The target is ribosomal RNA small subunit methyltransferase E from a Saprospiraceae bacterium.

Target sequence: MNLFQGIQTNNFFLIQDEKEIHHCIHVTRHKINDEILVTDFNGMIIKARIVKISKEEIQTEIISTYVEHKLSAKITIGISLAQSSDRFEWFLEKVTEIGVDKVVPLICKRTENTKNKLERWQKIILASSKQCLRPTLLTISEPIKFSEIFKTSQPEQRYICHCEDSTLPYIGKMYQPEKEVLVLIGPEGDFTNDEIEMAKSSKFKEASLGKERLRMETAGVVASVILKTISNIQ

Starting minibinder sequence: GEEFRRFLRESIEYLREALADDDDDASEEQRERRRREAHALFREASRVFAEQAKEGGLDDEEDQELAAEFIRLFVRLLDKVDR

In silico complex, binder last:
Amino acid sequence: MNLFQGIQTNNFFLIQDEKEIHHCIHVTRHKINDEILVTDFNGMIIKARIVKISKEEIQTEIISTYVEHKLSAKITIGISLAQSSDRFEWFLEKVTEIGVDKVVPLICKRTENTKNKLERWQKIILASSKQCLRPTLLTISEPIKFSEIFKTSQPEQRYICHCEDSTLPYIGKMYQPEKEVLVLIGPEGDFTNDEIEMAKSSKFKEASLGKERLRMETAGVVASVILKTISNIQ
Amino acid sequence: GEEFRRFLRESIEYLREALADDDDDASEEQRERRRREAHALFREASRVFAEQAKEGGLDDEEDQELAAEFIRLFVRLLDKVDR
């Protein structure tokens, strides 16, 4: 069953975006009385029946709730832009599937690629959310300099992951799934000592993702899986 | 507990074998099946981790190492099936 974006009004769910209408009618060839999935990405996916089709909108009647988002503490990943844009896009696809709430792209001292592709990243997140039937959209911001993350509102749980000290505690042992979390993942070549000290001054705890060195985008997905796995046991 | 460690060791062994396989000729249907299998393994692992959390979590260094190894191999499999 295909998922389309729209807006709920009273007893109807309306698809009004030209591209969504085209995809529904001309690509997937739906017609009146067909059942489809619809969402406004505000926490619910609705099973609905098409009752009217026009150039301006598809009108559907709500049948039932198909997926409902479970409330959980927000997971935010602050991660360096990757040297390869394809690898950063892969990271966005995976963390969307895993269920991360927010990504803040960082420009760290050792970040080599600084391209801002916000519109493209949002399209990738939207497509991934539809494919995995996610009732919410992962939020991604424009890239910010590493130092700027410390000027934003900070959750109680704050971790910076790096490989400089092999004795660092495993993040899975420290994480409390009932509380919001911000985890920082560095570029290829890792965070500088100055960056680690800046995070510590802002009450970030240093953490390990395991004993082996990981590529940065892999580290971001690994961190997300660790946190979400622990969070899902709630 | 012992069920948790057994599941992780067995899953790690499976993941290592799956990562060693040469998938150059894999069809899109085979890639999608492997992707579904990977997500099924993730759901099973989530349940097993939940049971371990009720029994005291991941305080033991061996449990932490097994969990970390499992997660790293699982993410590598996701990367492989998405290529």

All structures and binding outcomes described here are computed predictions, not measurements.

## Variant 1: L78K

The binder substitution L78K ranks worse than the starting design, which is our reference until a variant outranks it. L78, on helix 3, only grazes target K94, and the prediction cannot place its replacement reliably. A positive charge beside K94 may be repelled, but that is an inference from chemistry alone. Leucine stays.

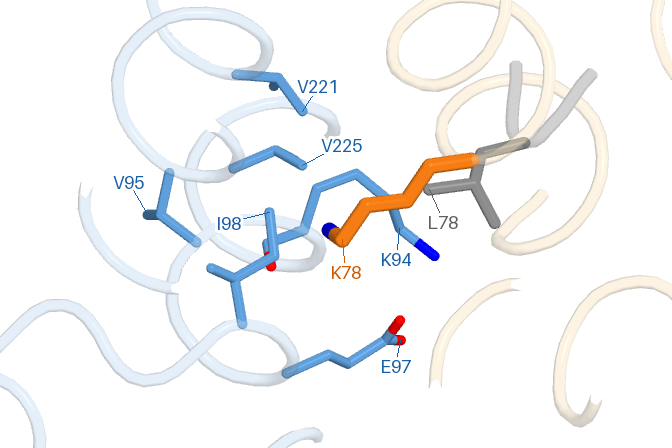
L78K overlaid on the reference pose near target K94, E97 and V221, with the old side chain gray, the new one orange and target residues blue. These views use one predicted model apiece and draw its polar contacts as dashes; the discussion ignores those that don't recur across predictions.

## Variant 2: D59E

D59E leaves the ranking about where it was and is not kept. D59 lies in a binder loop, just within reach of target K173. Glutamate preserves the negative charge and adds length, but its placement is too uncertain to show whether it uses that reach.

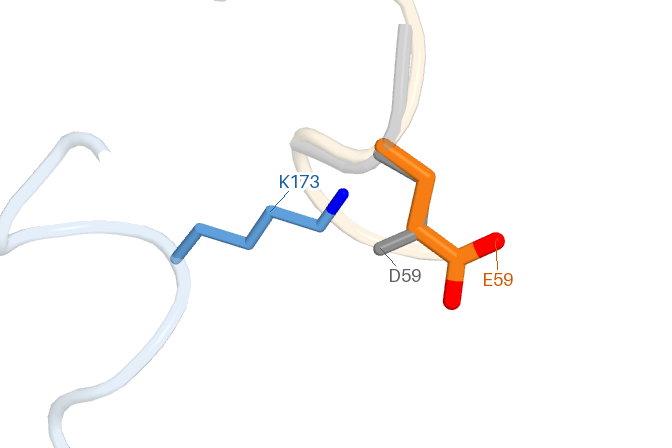
D59E overlaid on the reference pose, beside target K173.

## Variant 3: D79V

D79V is computed to be unfavorable, so aspartate stays. From helix 3, D79 forms a salt bridge with target R87 and rests against target W90. No dependable geometry emerges for valine, but it cannot pair with arginine, and losing that charge pair is a likely cost.

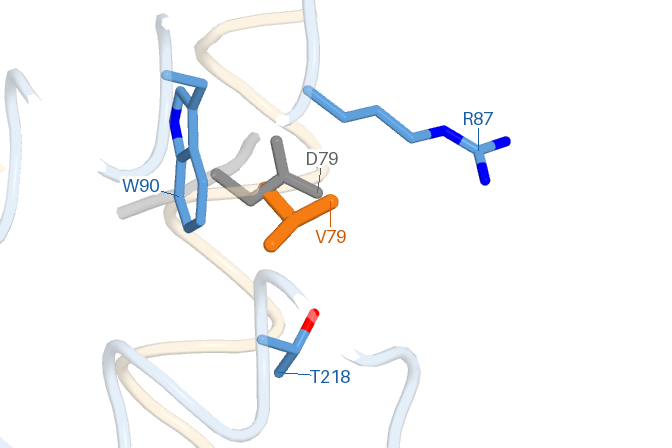
D79V with target R87, W90 and T218.

## Variant 4: Q64Y

With Q64Y, the design ranks level with the reference, which stands. Glutamine and tyrosine at this helix 3 position both lie against target Y170, so the aromatic ring finds no new partner. Elsewhere, binder R83 comes close to target R215, a pairing of like charges.

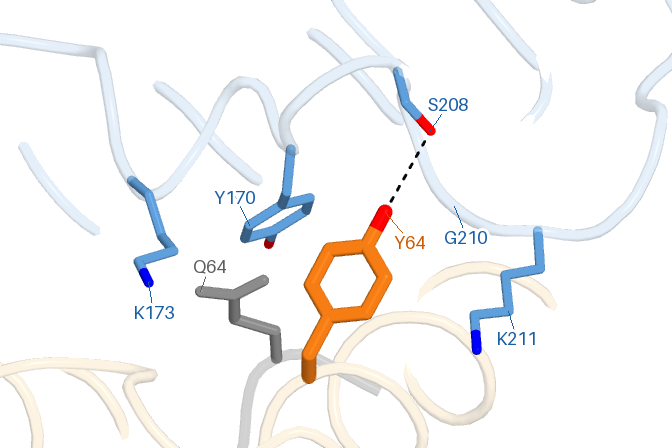
Q64Y with target Y170, K173 and K211.

## Variant 5: L78V

L78V is computed to be neutral and is set aside. Leucine's contact with target K94 is marginal, and valine's position is unresolved. Compared with L78K, the result suggests that this site tolerates a smaller hydrophobic residue more readily than a positive charge.

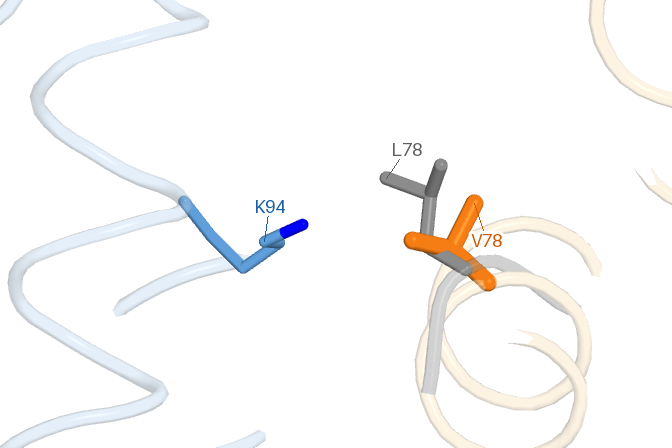
L78V beside target K94.

## Variant 6: E65Y

E65Y makes no real difference to the ranking and is not adopted. E65, on helix 3, forms a salt bridge with target K211, whereas tyrosine holds no lasting contact. Binder R72 also loses its packing against target L214. The bridge to K211 thus appears dispensable, perhaps because water competes for both charges.

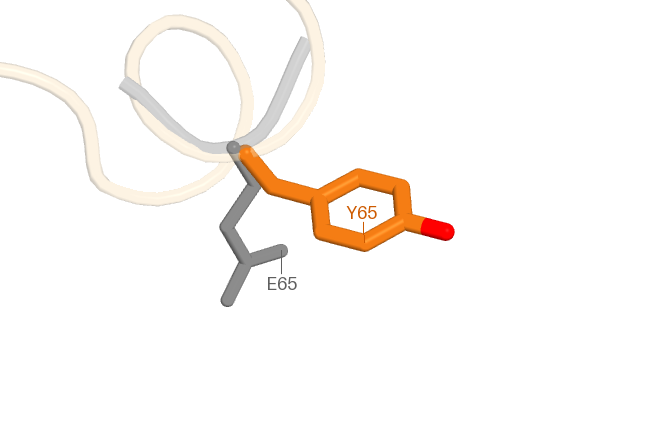
E65Y with the earlier binder overlaid on the new pose and no target residue near enough to draw.

## Variant 7: R72V

R72V ranks far better and becomes the reference. The arginine, on helix 3, lies against target E212 and L214 and forms a salt bridge with E212. Valine gives up E212, keeps L214 and adds target V222. Elsewhere, binder Q64 gains packing against target K173, and binder D82 against target W90.

L214 and V222 are nonpolar, so a compact hydrophobic side chain plausibly fits them better than a long charged one. The new contacts toward both ends of helix 3 suggest that the whole helix settles more closely, which could outweigh a lost salt bridge.

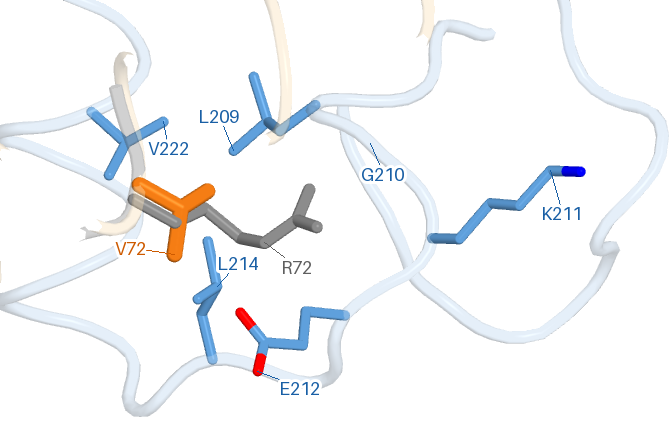
R72V with target E212, L214 and V222.

## Variant 8: F49L

Added to the R72V reference, F49L is computed to be unfavorable and is dropped. F49, on helix 2, spans target T229 and I233, while leucine reaches only T229. The broad aromatic ring probably covers this stretch of target helix more fully.

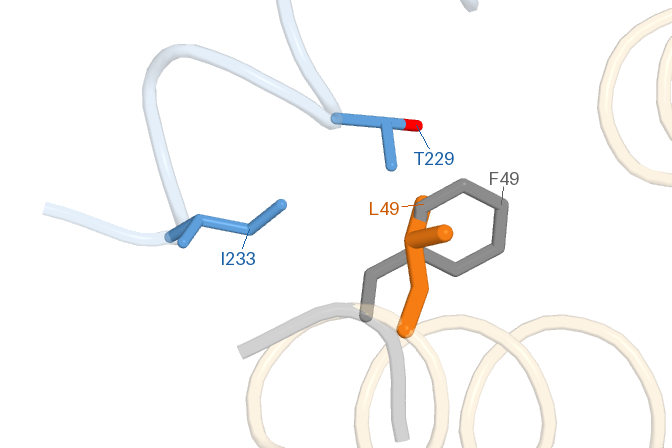
F49L with target T229 and I233.

## Variant 9: A38L

A38L ranks better and is carried forward, making A38L/R72V the reference. Neither alanine nor leucine at this helix 2 position touches the target consistently, so direct contacts do not explain the gain. Binder L78 does now pack against target K94. The larger side chain may adjust how the binder's helices sit together, though this is conjecture.

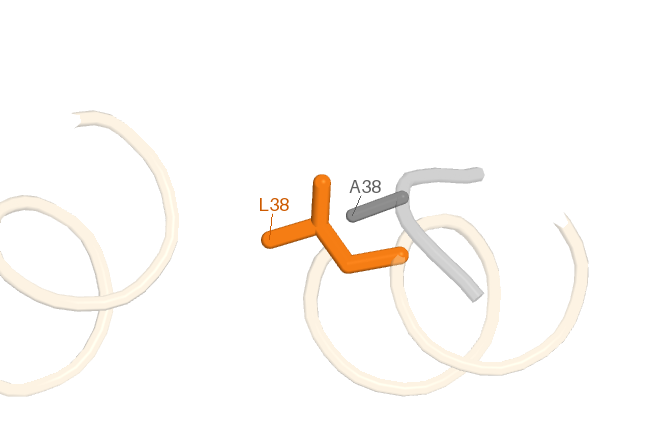
A38L, with no target residue close enough to show.

## Variant 10: F49V

F49V ranks worse, and phenylalanine is retained. In this reference F49 contacts target T229. Valine keeps that contact and adds target I230, while binder E65 gains packing against target K211.

The losses lie elsewhere: binder L58 leaves target Y170, binder D59 loses its salt bridge to target K173, and binder V75 leaves target V225. A short side chain may draw helix 2 inward at the expense of the wider fit. Both smaller residues tried at position 49 rank below the ring.

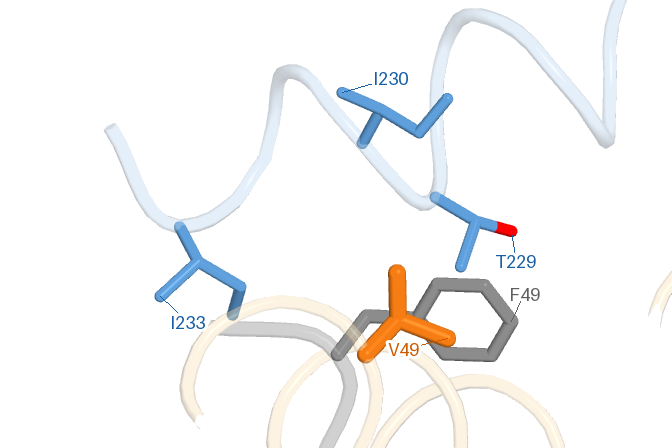
F49V with target T229, I230 and I233.

## Variant 11: R76Y

The computed effect of R76Y is neutral, so the reference is unchanged. R76, on helix 3, forms a salt bridge with target E212. Tyrosine makes a hydrogen bond to E212 instead and lies against target L214 and T218. The added packing may roughly repay the lost charge pair.

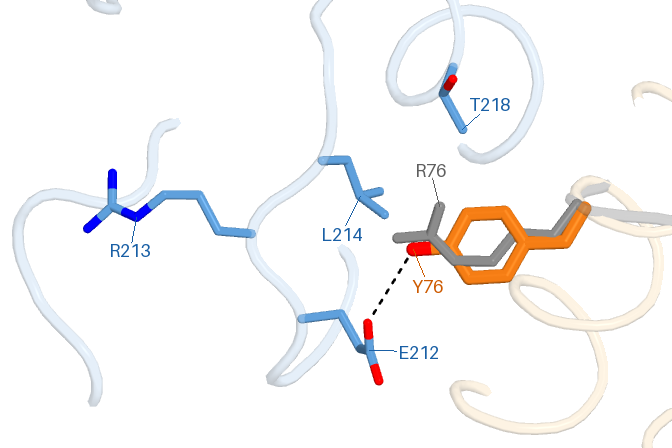
R76Y with target E212, L214 and T218.

## Variant 12: R47E

R47E ranks about the same as the reference and is not taken up. Neither residue at this helix 2 position has a persistent partner on the target, which may be why even a charge reversal matters little.

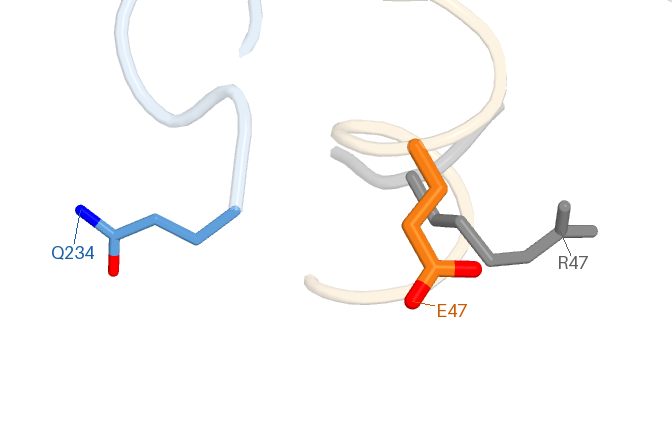
R47E near target Q234.

## Variant 13: L19I

The ranking holds steady with L19I, and leucine remains. Position 19 is on helix 1, where neither side chain engages the target consistently. Exchanging hydrophobic residues of equal size presumably leaves the binder's fold much as it was.

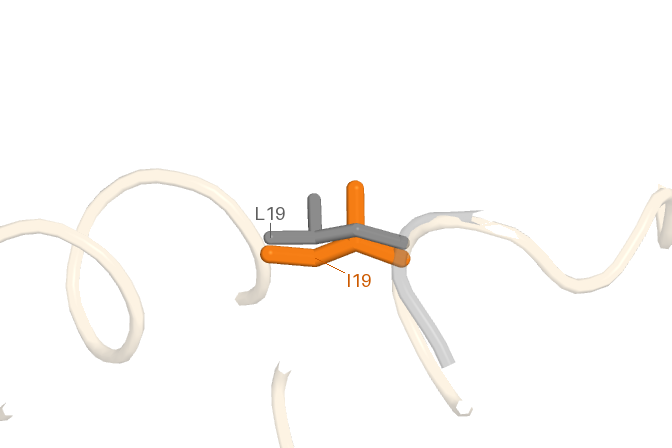
L19I, with no target residue within drawing distance.

## Variant 14: Q64Y

Made this time on A38L/R72V, Q64Y ranks far worse and is discarded. Tyrosine contacts target Y170 and K173, just as glutamine does. The preceding binder loop, however, loses its hold: L58 no longer meets target Y170 and G172, and the salt bridge from D59 to target K173 disappears.

Binder R83 again approaches target R215, but this also happens in the neutral variant 4, so it is unlikely to be the whole cause. More plausibly, the bulky ring displaces a loop that is better engaged here than in the starting design. The effect of a substitution depends on the design that receives it.

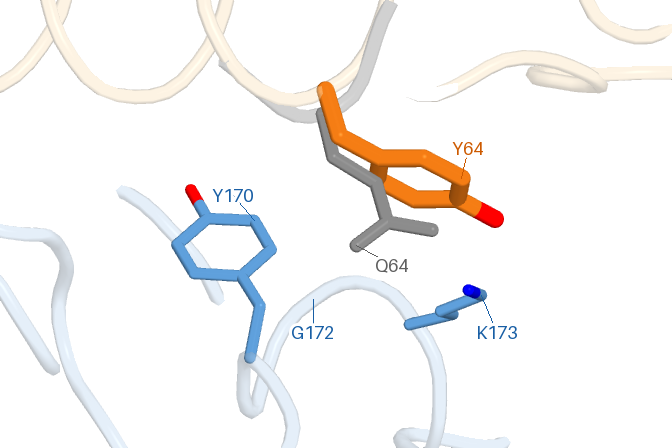
Q64Y with target Y170, G172 and K173.

## Variant 15: I71A

I71A is computed to be neither favorable nor unfavorable and is not kept. I71, on helix 3, sits against target V222, V225 and I226. Alanine retains only I226, while binder F49 gains contact with target I230. That gain might compensate, but the contacts do not fully explain why so much packing can be spared.

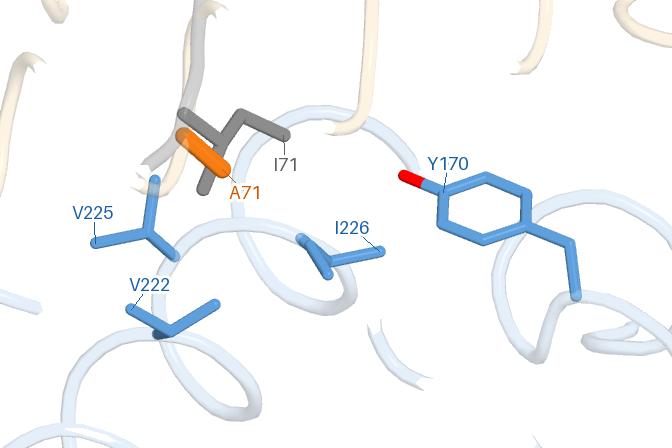
I71A with target V222, V225 and I226.

## The final design and what the target favors

The best design overall is A38L/R72V, which ranks far better than the start and has a confidently predicted interface.

Final sequence: GEEFRRFLRESIEYLREALADDDDDASEEQRERRRRELHALFREASRVFAEQAKEGGLDDEEDQELAAEFIVLFVRLLDKVDR

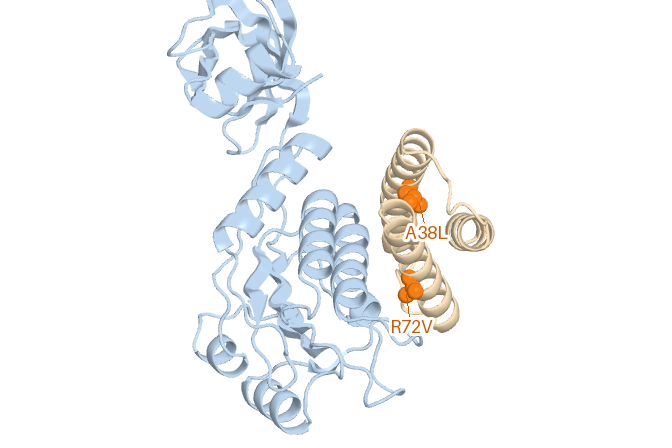
The final complex, with the target pale blue, the binder pale orange and the side chains of A38L/R72V as orange spheres.

The predictions favor a nonpolar center on binder helix 3, where I71, V72 and V75 together cover target L214, V221, V222, V225 and I226. Compact valine is much preferred to arginine at 72, while 71 tolerates alanine. On helix 2, position 49 favors phenylalanine over leucine or valine against target T229. Alongside it, binder F42 meets target V225 and K228, S46 hydrogen-bonds to target N232, and A50 touches target I233. Leucine is favored over alanine at 38, apparently indirectly.

Polar contacts border this center. Binder position 79 favors aspartate over valine beside target R87 and W90, and binder D82, never varied, engages target W90 and K94. The salt bridges from binder E65 and R76 seem less critical, since either position accepts tyrosine. At the other end of the interface, glutamine at 64 is compatible with binder L58 and D59 resting against target Y170, G172 and K173.

The predictions argue against lysine at 78, a nonpolar replacement for the acid at 79, a smaller aliphatic residue at 49, and tyrosine at 64 once the neighboring loop is engaged.